Researcher: The target is a DUF86 domain-containing protein from Advenella: MNPNRQPLQHYLAQILEAIKRLQTHTGNISEINFLSNIPAQDSSLHELANIAQSCRALCQFYELYAKANPQIPFQAMARFDQLPDGEKNPEILDLEAMDLWEIIKVDLPRFQQQVTQAQTVLKQKKS

The starting antibody Fv, numbered sequentially along each chain, is: VH: EVQLVESGAEVKKPGSSVKVSCKASGYTFTNRKIHWVRQAPGQGLEWMGGINFLFGRAYYAQKFQGRVTITADESTSTAYMELSSLRSEDTAVYYCARFPTSKDVDGGVWGQGTTVTVSS VL: QSALTQPASVSGSLGQSVTISCTGTSSNIGGFNAVSWYQQHPGKAPNLMIYENIRASGVSNRFSGSKSGNTASLTISGLQAEDEADYYCSSRADIVIWVFGGGTKLTVL

Modeller: All the structures and binding effects discussed here are computed predictions, not measurements.

Researcher: The first trial puts isoleucine in place of heavy Thr30, in CDR-H1. What happens?

Modeller: Predicted binding is about the same, so the starting sequence remains the working design. Threonine has no lasting contact with the target, while isoleucine rests against target Arg79. That added contact alone brings no clear benefit.

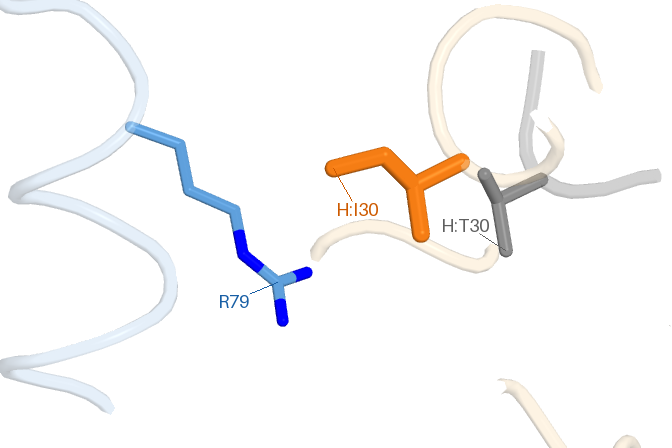
Isoleucine in place of heavy Thr30 beside target Arg79, with the old side chain gray, the new one orange and the target blue. Here and below, any dashes link polar atoms that lie close in one sampled model; the text counts only contacts that most of the models share.

Researcher: What about threonine in place of both heavy Phe55 and heavy Arg57, in CDR-H2, with methionine in place of light Ile95, in CDR-L3?

Modeller: That is predicted to bind worse and is dropped. Heavy Phe55 covers target Pro73, Ala76, Met77, Ile103 and Asp107, whereas threonine reaches only Asp107, with a hydrogen bond. The salt bridge from heavy Arg57 to that aspartate disappears, and light Met95 misses target Met98. Lost nonpolar coverage and charge pairing probably outweigh the new hydrogen bonds, though no substitution is isolated.

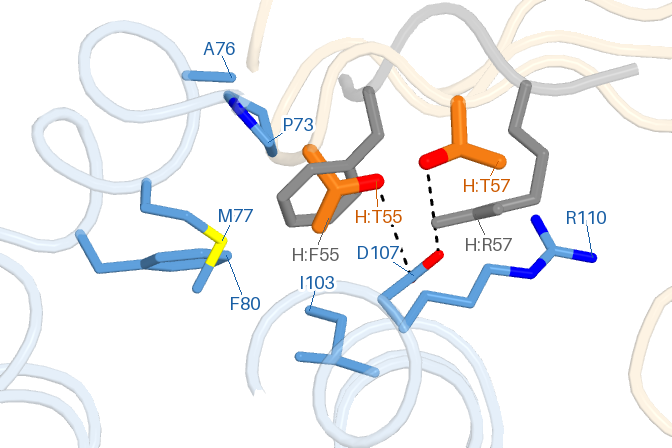
Threonine in place of heavy Phe55 and Arg57, with target Pro73, Ala76, Met77, Ile103, Asp107 and Arg110.

Researcher: And serine in place of heavy Thr101, in CDR-H3?

Modeller: The prediction is essentially level, and threonine stays. Both side chains carry a hydroxyl, and both residues touch and hydrogen-bond to target Glu96, so threonine's extra methyl group seems to matter little.

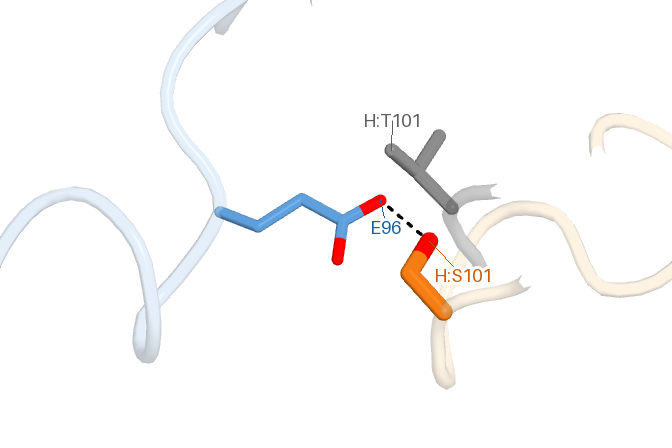
Serine in place of heavy Thr101, beside target Glu96.

Researcher: How does tyrosine in place of heavy Phe55 fare?

Modeller: It is expected to bind about equally well and is not adopted. The pose shifts, however. The ring keeps target Pro73 and Asp107, leaves Ala76, Met77 and Ile103, and gains hydrogen bonds to target Gln114 and the Phe111 backbone. Heavy Leu54 takes over target Ala76 and Met77, so gains and losses may cancel.

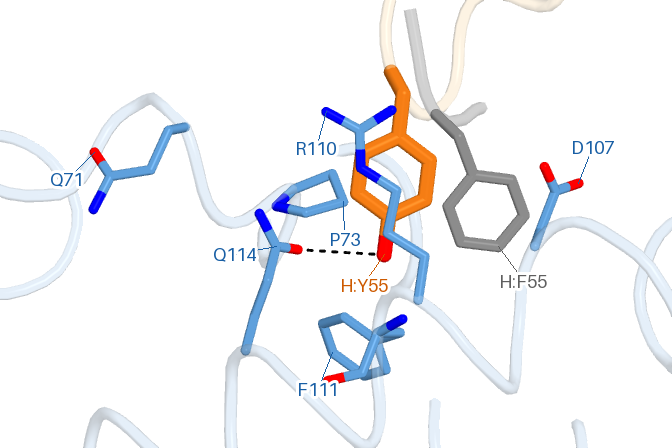
Tyrosine in place of heavy Phe55, with the old binder overlaid on the new pose, near target Pro73, Asp107, Arg110, Phe111 and Gln114.

Researcher: What does tyrosine in place of heavy Lys103, in CDR-H3, do?

Modeller: Predicted binding is weaker, so lysine stays. Lysine lies against target Glu96 and makes a backbone hydrogen bond to it, while tyrosine sits against target Asp94 instead. Polar contacts appear elsewhere, but heavy Tyr59 loses target Val106 and light Ile95 loses target Lys105. The bulky ring may disturb how the loop is seated.

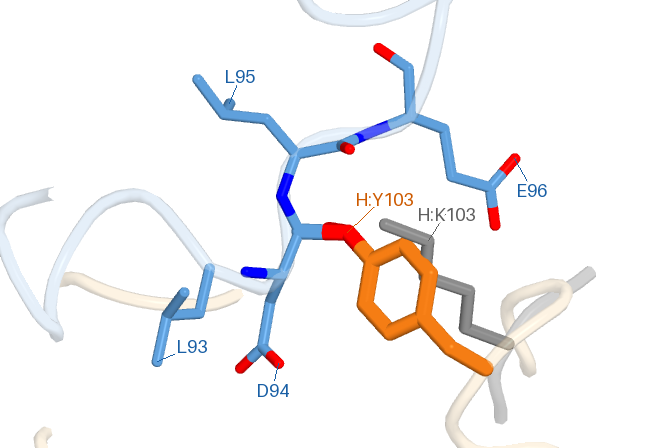
Tyrosine in place of heavy Lys103, with target Leu93, Asp94, Leu95 and Glu96.

Researcher: Next door, what about proline in place of heavy Ser102?

Modeller: It comes out ahead in the prediction and becomes the working design. Serine's hydrogen bond to target Glu96 gives way to contact with target Met98. Proline's nonpolar ring suits methionine, and its restricted backbone may also hold CDR-H3 in a shape that fits the target.

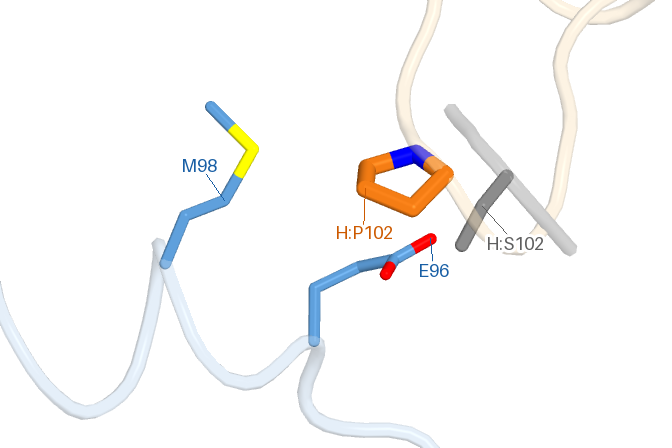
Proline in place of heavy Ser102, with target Glu96 and Met98.

Researcher: Suppose the heavy chain takes isoleucine in place of Thr30, aspartate in place of Gly56 and serine in place of Pro102.

Modeller: This is expected to be a weaker binder, and none of it is kept. Heavy Ile30 meets target Arg79, and heavy Asp56, in CDR-H2, finds no steady partner. Serine regains target Glu96 but gives up Met98. Losing proline is the likeliest cause, since that reverses the previous gain.

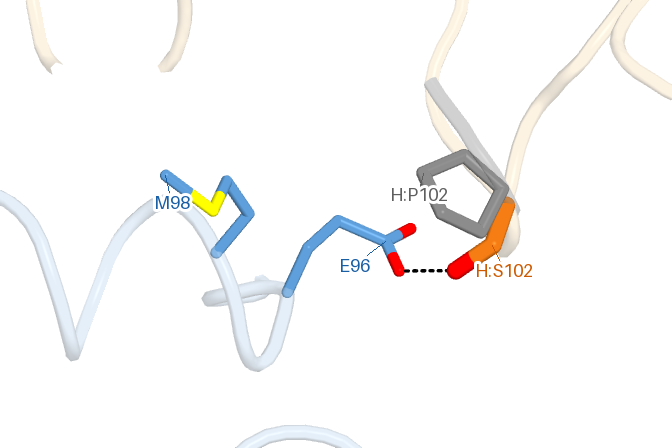
Serine in place of heavy Pro102, with target Glu96 and Met98.

Researcher: What about aspartate in place of heavy Leu54, arginine in place of heavy Lys103 and asparagine in place of heavy Asp104?

Modeller: Predicted binding is far weaker, so the working design stands. In CDR-H2, leucine lies against target Arg79 and Phe80; aspartate keeps only Phe80, a poor partner for a charge. Heavy Arg103 hydrogen-bonds to target Gln41, abandoning lysine's bonds to target Glu96 and the Leu95 backbone. Heavy position 104 only grazes Glu96 either way, making the other substitutions the stronger suspects.

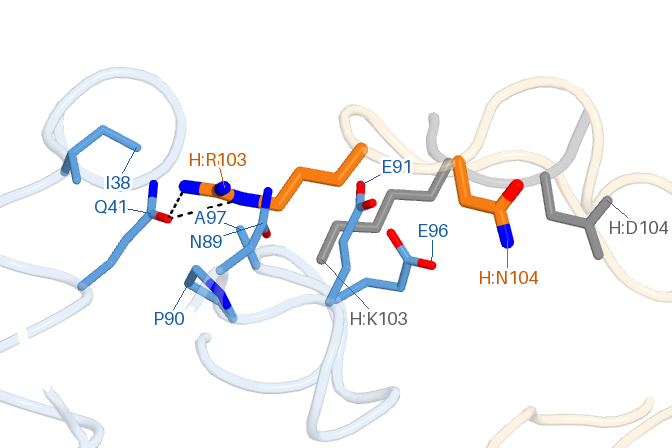
Arginine in place of heavy Lys103 and asparagine in place of heavy Asp104, with target residues including Gln41, Glu91 and Glu96.

Researcher: And leucine in place of heavy Lys103, with tyrosine in place of both light Phe32 and light Arg92?

Modeller: It falls far behind in the prediction and is discarded. Leucine loses lysine's hydrogen bonds and scarcely reaches target Glu96. In CDR-L3, light Tyr92 replaces a salt bridge to target Glu31 with a hydrogen bond, while in CDR-L1 the ring moves from target Glu31 to Ile32. Removing positive charges near acidic residues plausibly hurts, although the substitutions cannot be separated.

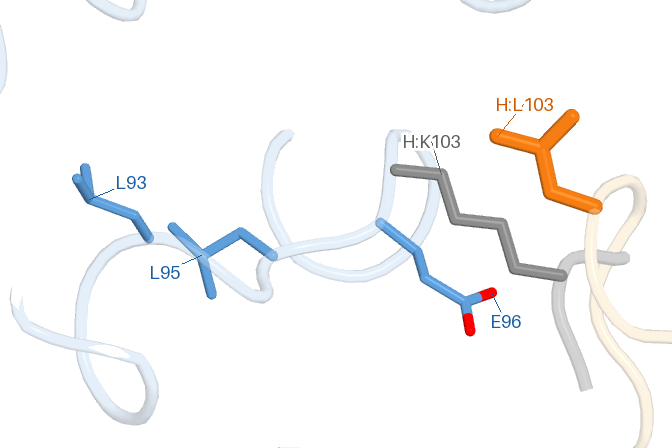
Leucine in place of heavy Lys103, with target Leu93, Leu95 and Glu96.

Researcher: How about asparagine in place of heavy Thr30, with leucine in place of both heavy Phe55 and heavy Tyr59?

Modeller: Predicted binding hardly changes, and the working design stays. Heavy Leu55 still covers target Ala76, Phe80 and Asp107 and adds Ile103, suggesting that this patch accepts a nonaromatic hydrophobe. Heavy Asn30 has no stable contact, and heavy Leu59 only brushes target Glu102 and Val106. Target Glu102 loses its hydrogen bond from heavy Asn52 but gains a salt bridge from heavy Arg57, which may compensate.

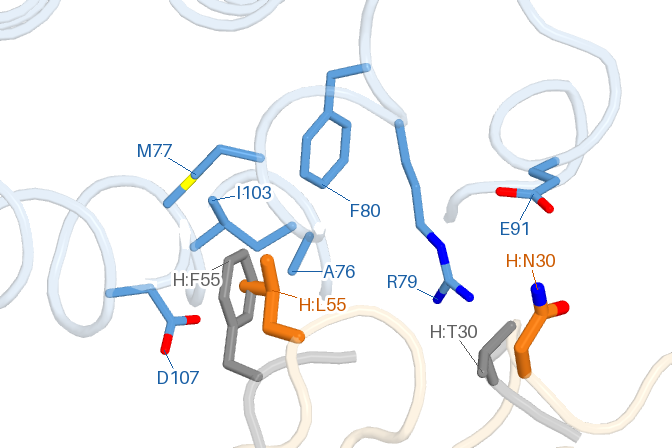
Leucine in place of heavy Phe55 and asparagine in place of heavy Thr30, with target Ala76, Arg79, Phe80, Ile103 and Asp107.

Researcher: What comes of serine in place of heavy Phe29, isoleucine in place of heavy Thr30 and tyrosine in place of heavy Asn52?

Modeller: The combination is predicted to bind better, and all three are carried forward. Heavy Ile30 nestles against target Arg79, Phe80 and Glu91, and heavy Ser29 just reaches target Asp94. In CDR-H2, heavy Tyr52 trades a hydrogen bond to target Glu102 for nonpolar contact with Ile103, while heavy Arg57 pairs with that glutamate. Isoleucine alone makes no clear difference in the first trial, so its broader contact here may depend on the other substitutions.

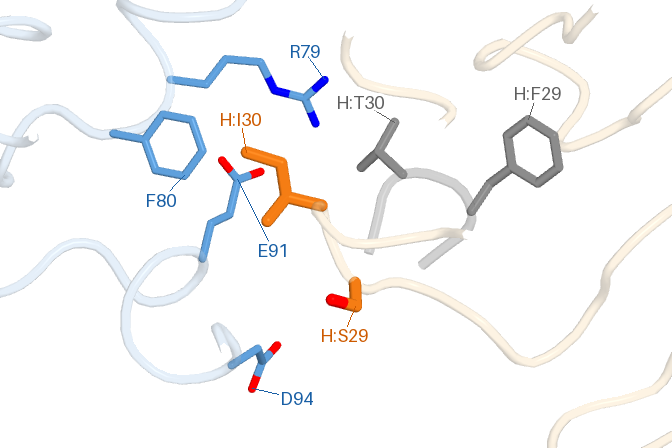
Isoleucine in place of heavy Thr30 and serine in place of heavy Phe29, with target Arg79, Phe80, Glu91 and Asp94.

Researcher: Then leucine in place of heavy Ile30, glycine in place of heavy Asn31 and methionine in place of heavy Phe55?

Modeller: That comes out roughly even in the prediction and is not kept. Heavy Met55 holds target Ala76, Met77 and Asp107, again fitting a tolerance for sizeable hydrophobes. Heavy Leu30 loses isoleucine's contacts, and heavy Gly31 loses target Asp99. The contacts do not explain why those losses cost so little.

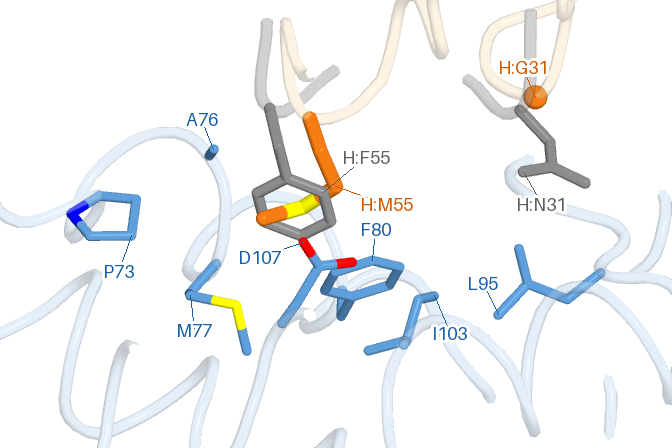
Methionine in place of heavy Phe55 and glycine in place of heavy Asn31, with target residues including Ala76, Met77, Leu95 and Asp107.

Researcher: What about aspartate in place of heavy Gly56, lysine in place of heavy Thr101 and tyrosine in place of light Phe32?

Modeller: Predicted binding is stronger, making this the working design. Heavy Lys101 gives up threonine's hydrogen bond to target Glu96 but stays against it, forms salt bridges with target Asp94 and Asp99, and hydrogen-bonds to the Asp94 backbone. Heavy Ser29 now bonds to Asp94 too. Light Tyr32 settles more fully against target Ile32, while heavy Asp56 has no regular contact. A long, positive side chain reaching into an acidic cluster is the most plausible explanation, though lysine is not tested alone.

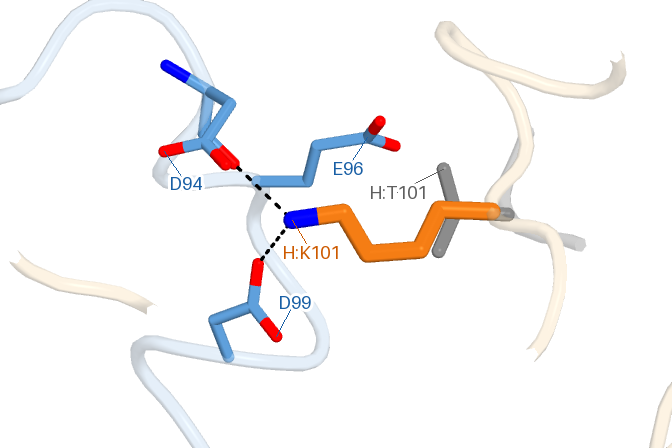
Lysine in place of heavy Thr101, with target Asp94, Glu96 and Asp99.

Researcher: What does alanine in place of heavy Gly108 do?

Modeller: It is predicted to bind much as before, so glycine stays. Neither residue at this CDR-H3 position engages the target, leaving the added methyl group without a partner there.

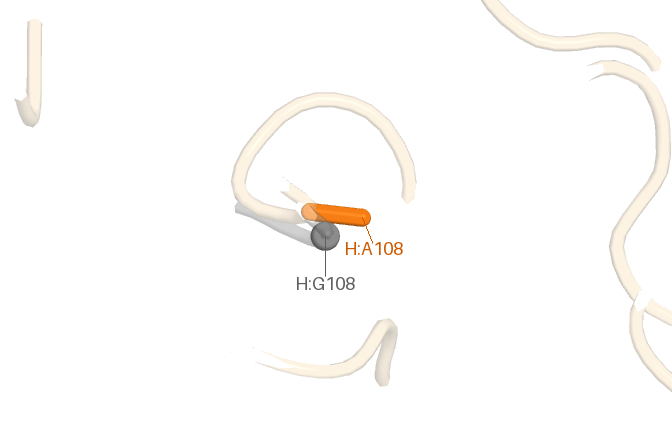
Alanine in place of heavy Gly108, with no target residue near enough to draw.

Researcher: And isoleucine in place of heavy Val105?

Modeller: Expected binding is similar, and valine is retained. This CDR-H3 position also lacks a consistent target contact, and a slightly larger hydrophobe creates none.

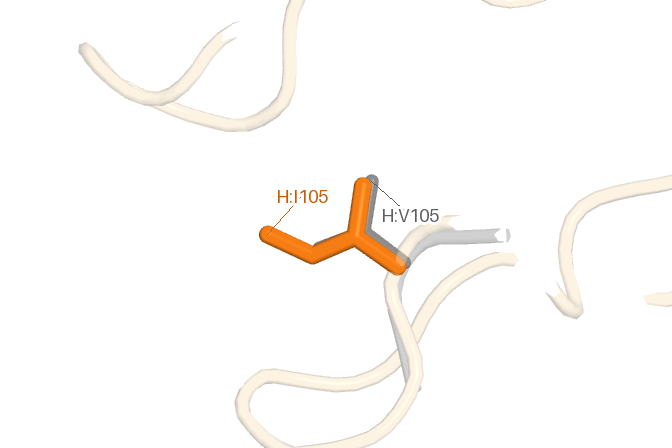
Isoleucine in place of heavy Val105, with no target residue close enough to show.

Researcher: How about arginine in place of both heavy Ser29 and heavy Pro102, with tryptophan in place of heavy Leu54?

Modeller: It scores below the working design in the prediction and is set aside. Heavy Arg29 touches target Glu91 and Asp94 but loses serine's hydrogen bond. Heavy Trp54 keeps target Arg79 and Phe80 but not Ala76, and heavy Ile30 loses both Arg79 and Phe80, perhaps through crowding. Heavy Arg102 makes a backbone hydrogen bond to target Glu96 but lacks proline's rigidity. Any of these could contribute, and neither arginine gains a salt bridge.

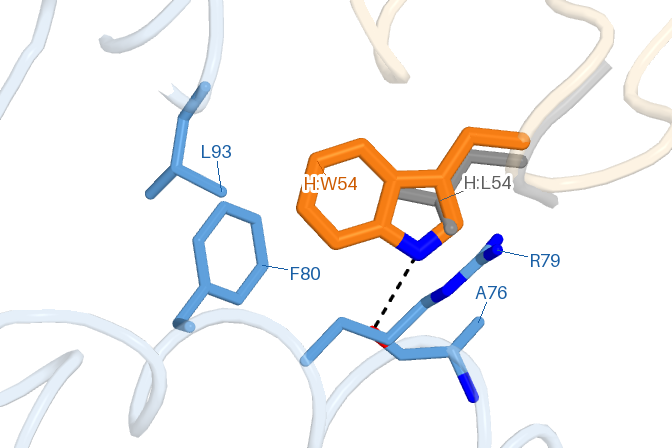
Tryptophan in place of heavy Leu54, with target Ala76, Arg79, Phe80 and Leu93.

Researcher: Which design is best overall?

Modeller: The one from the thirteenth trial, which is predicted to bind far better than the start, with a confidently modelled interface. It carries heavy Ser29, Ile30, Tyr52, Asp56, Lys101 and Pro102, plus light Tyr32: VH: EVQLVESGAEVKKPGSSVKVSCKASGYTSINRKIHWVRQAPGQGLEWMGGIYFLFDRAYYAQKFQGRVTITADESTSTAYMELSSLRSEDTAVYYCARFPKPKDVDGGVWGQGTTVTVSS VL: QSALTQPASVSGSLGQSVTISCTGTSSNIGGYNAVSWYQQHPGKAPNLMIYENIRASGVSNRFSGSKSGNTASLTISGLQAEDEADYYCSSRADIVIWVFGGGTKLTVL

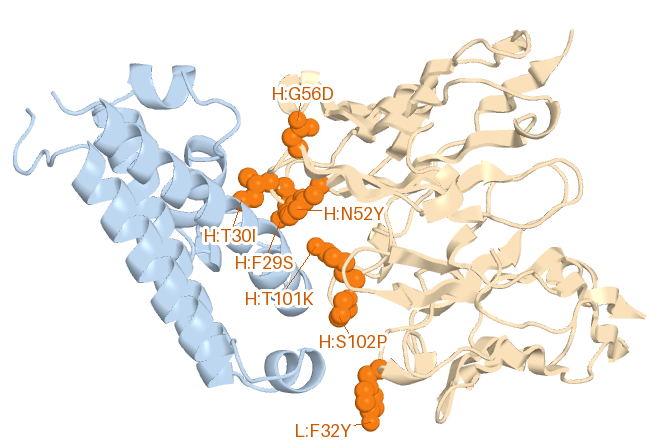
The whole final complex, with the target pale blue, the binder pale orange and side chains that differ from the start as orange spheres.

Researcher: So what does this target want from a binder?

Modeller: The predictions favor positive side chains placed where they can pair with its acidic residues: heavy Lys101 with target Asp94 and Asp99, heavy Arg98 with Asp94, heavy Lys33 with Asp99 and Glu102, heavy Arg57 with Glu102 and Asp107, and light Arg92 with Glu31. Beside target Glu96, they favor heavy Lys103 and a rigid heavy Pro102, the only gain traced to a single substitution.

They also favor nonpolar cover for the target's helices. Heavy Ile30, Leu54 and Phe55 gather around target Phe80, and light Ile95 lies against target Trp101 and Val106. Heavy position 55 appears to accept several sizeable, largely nonpolar side chains.

The predictions argue against replacing heavy Lys103, since every variant that does so falls behind. With less certainty, because the substitutions come in groups, they discourage threonine at heavy 55 and 57, aspartate or tryptophan at heavy 54, removing the charge at light 92, and adding arginines that find no salt bridge.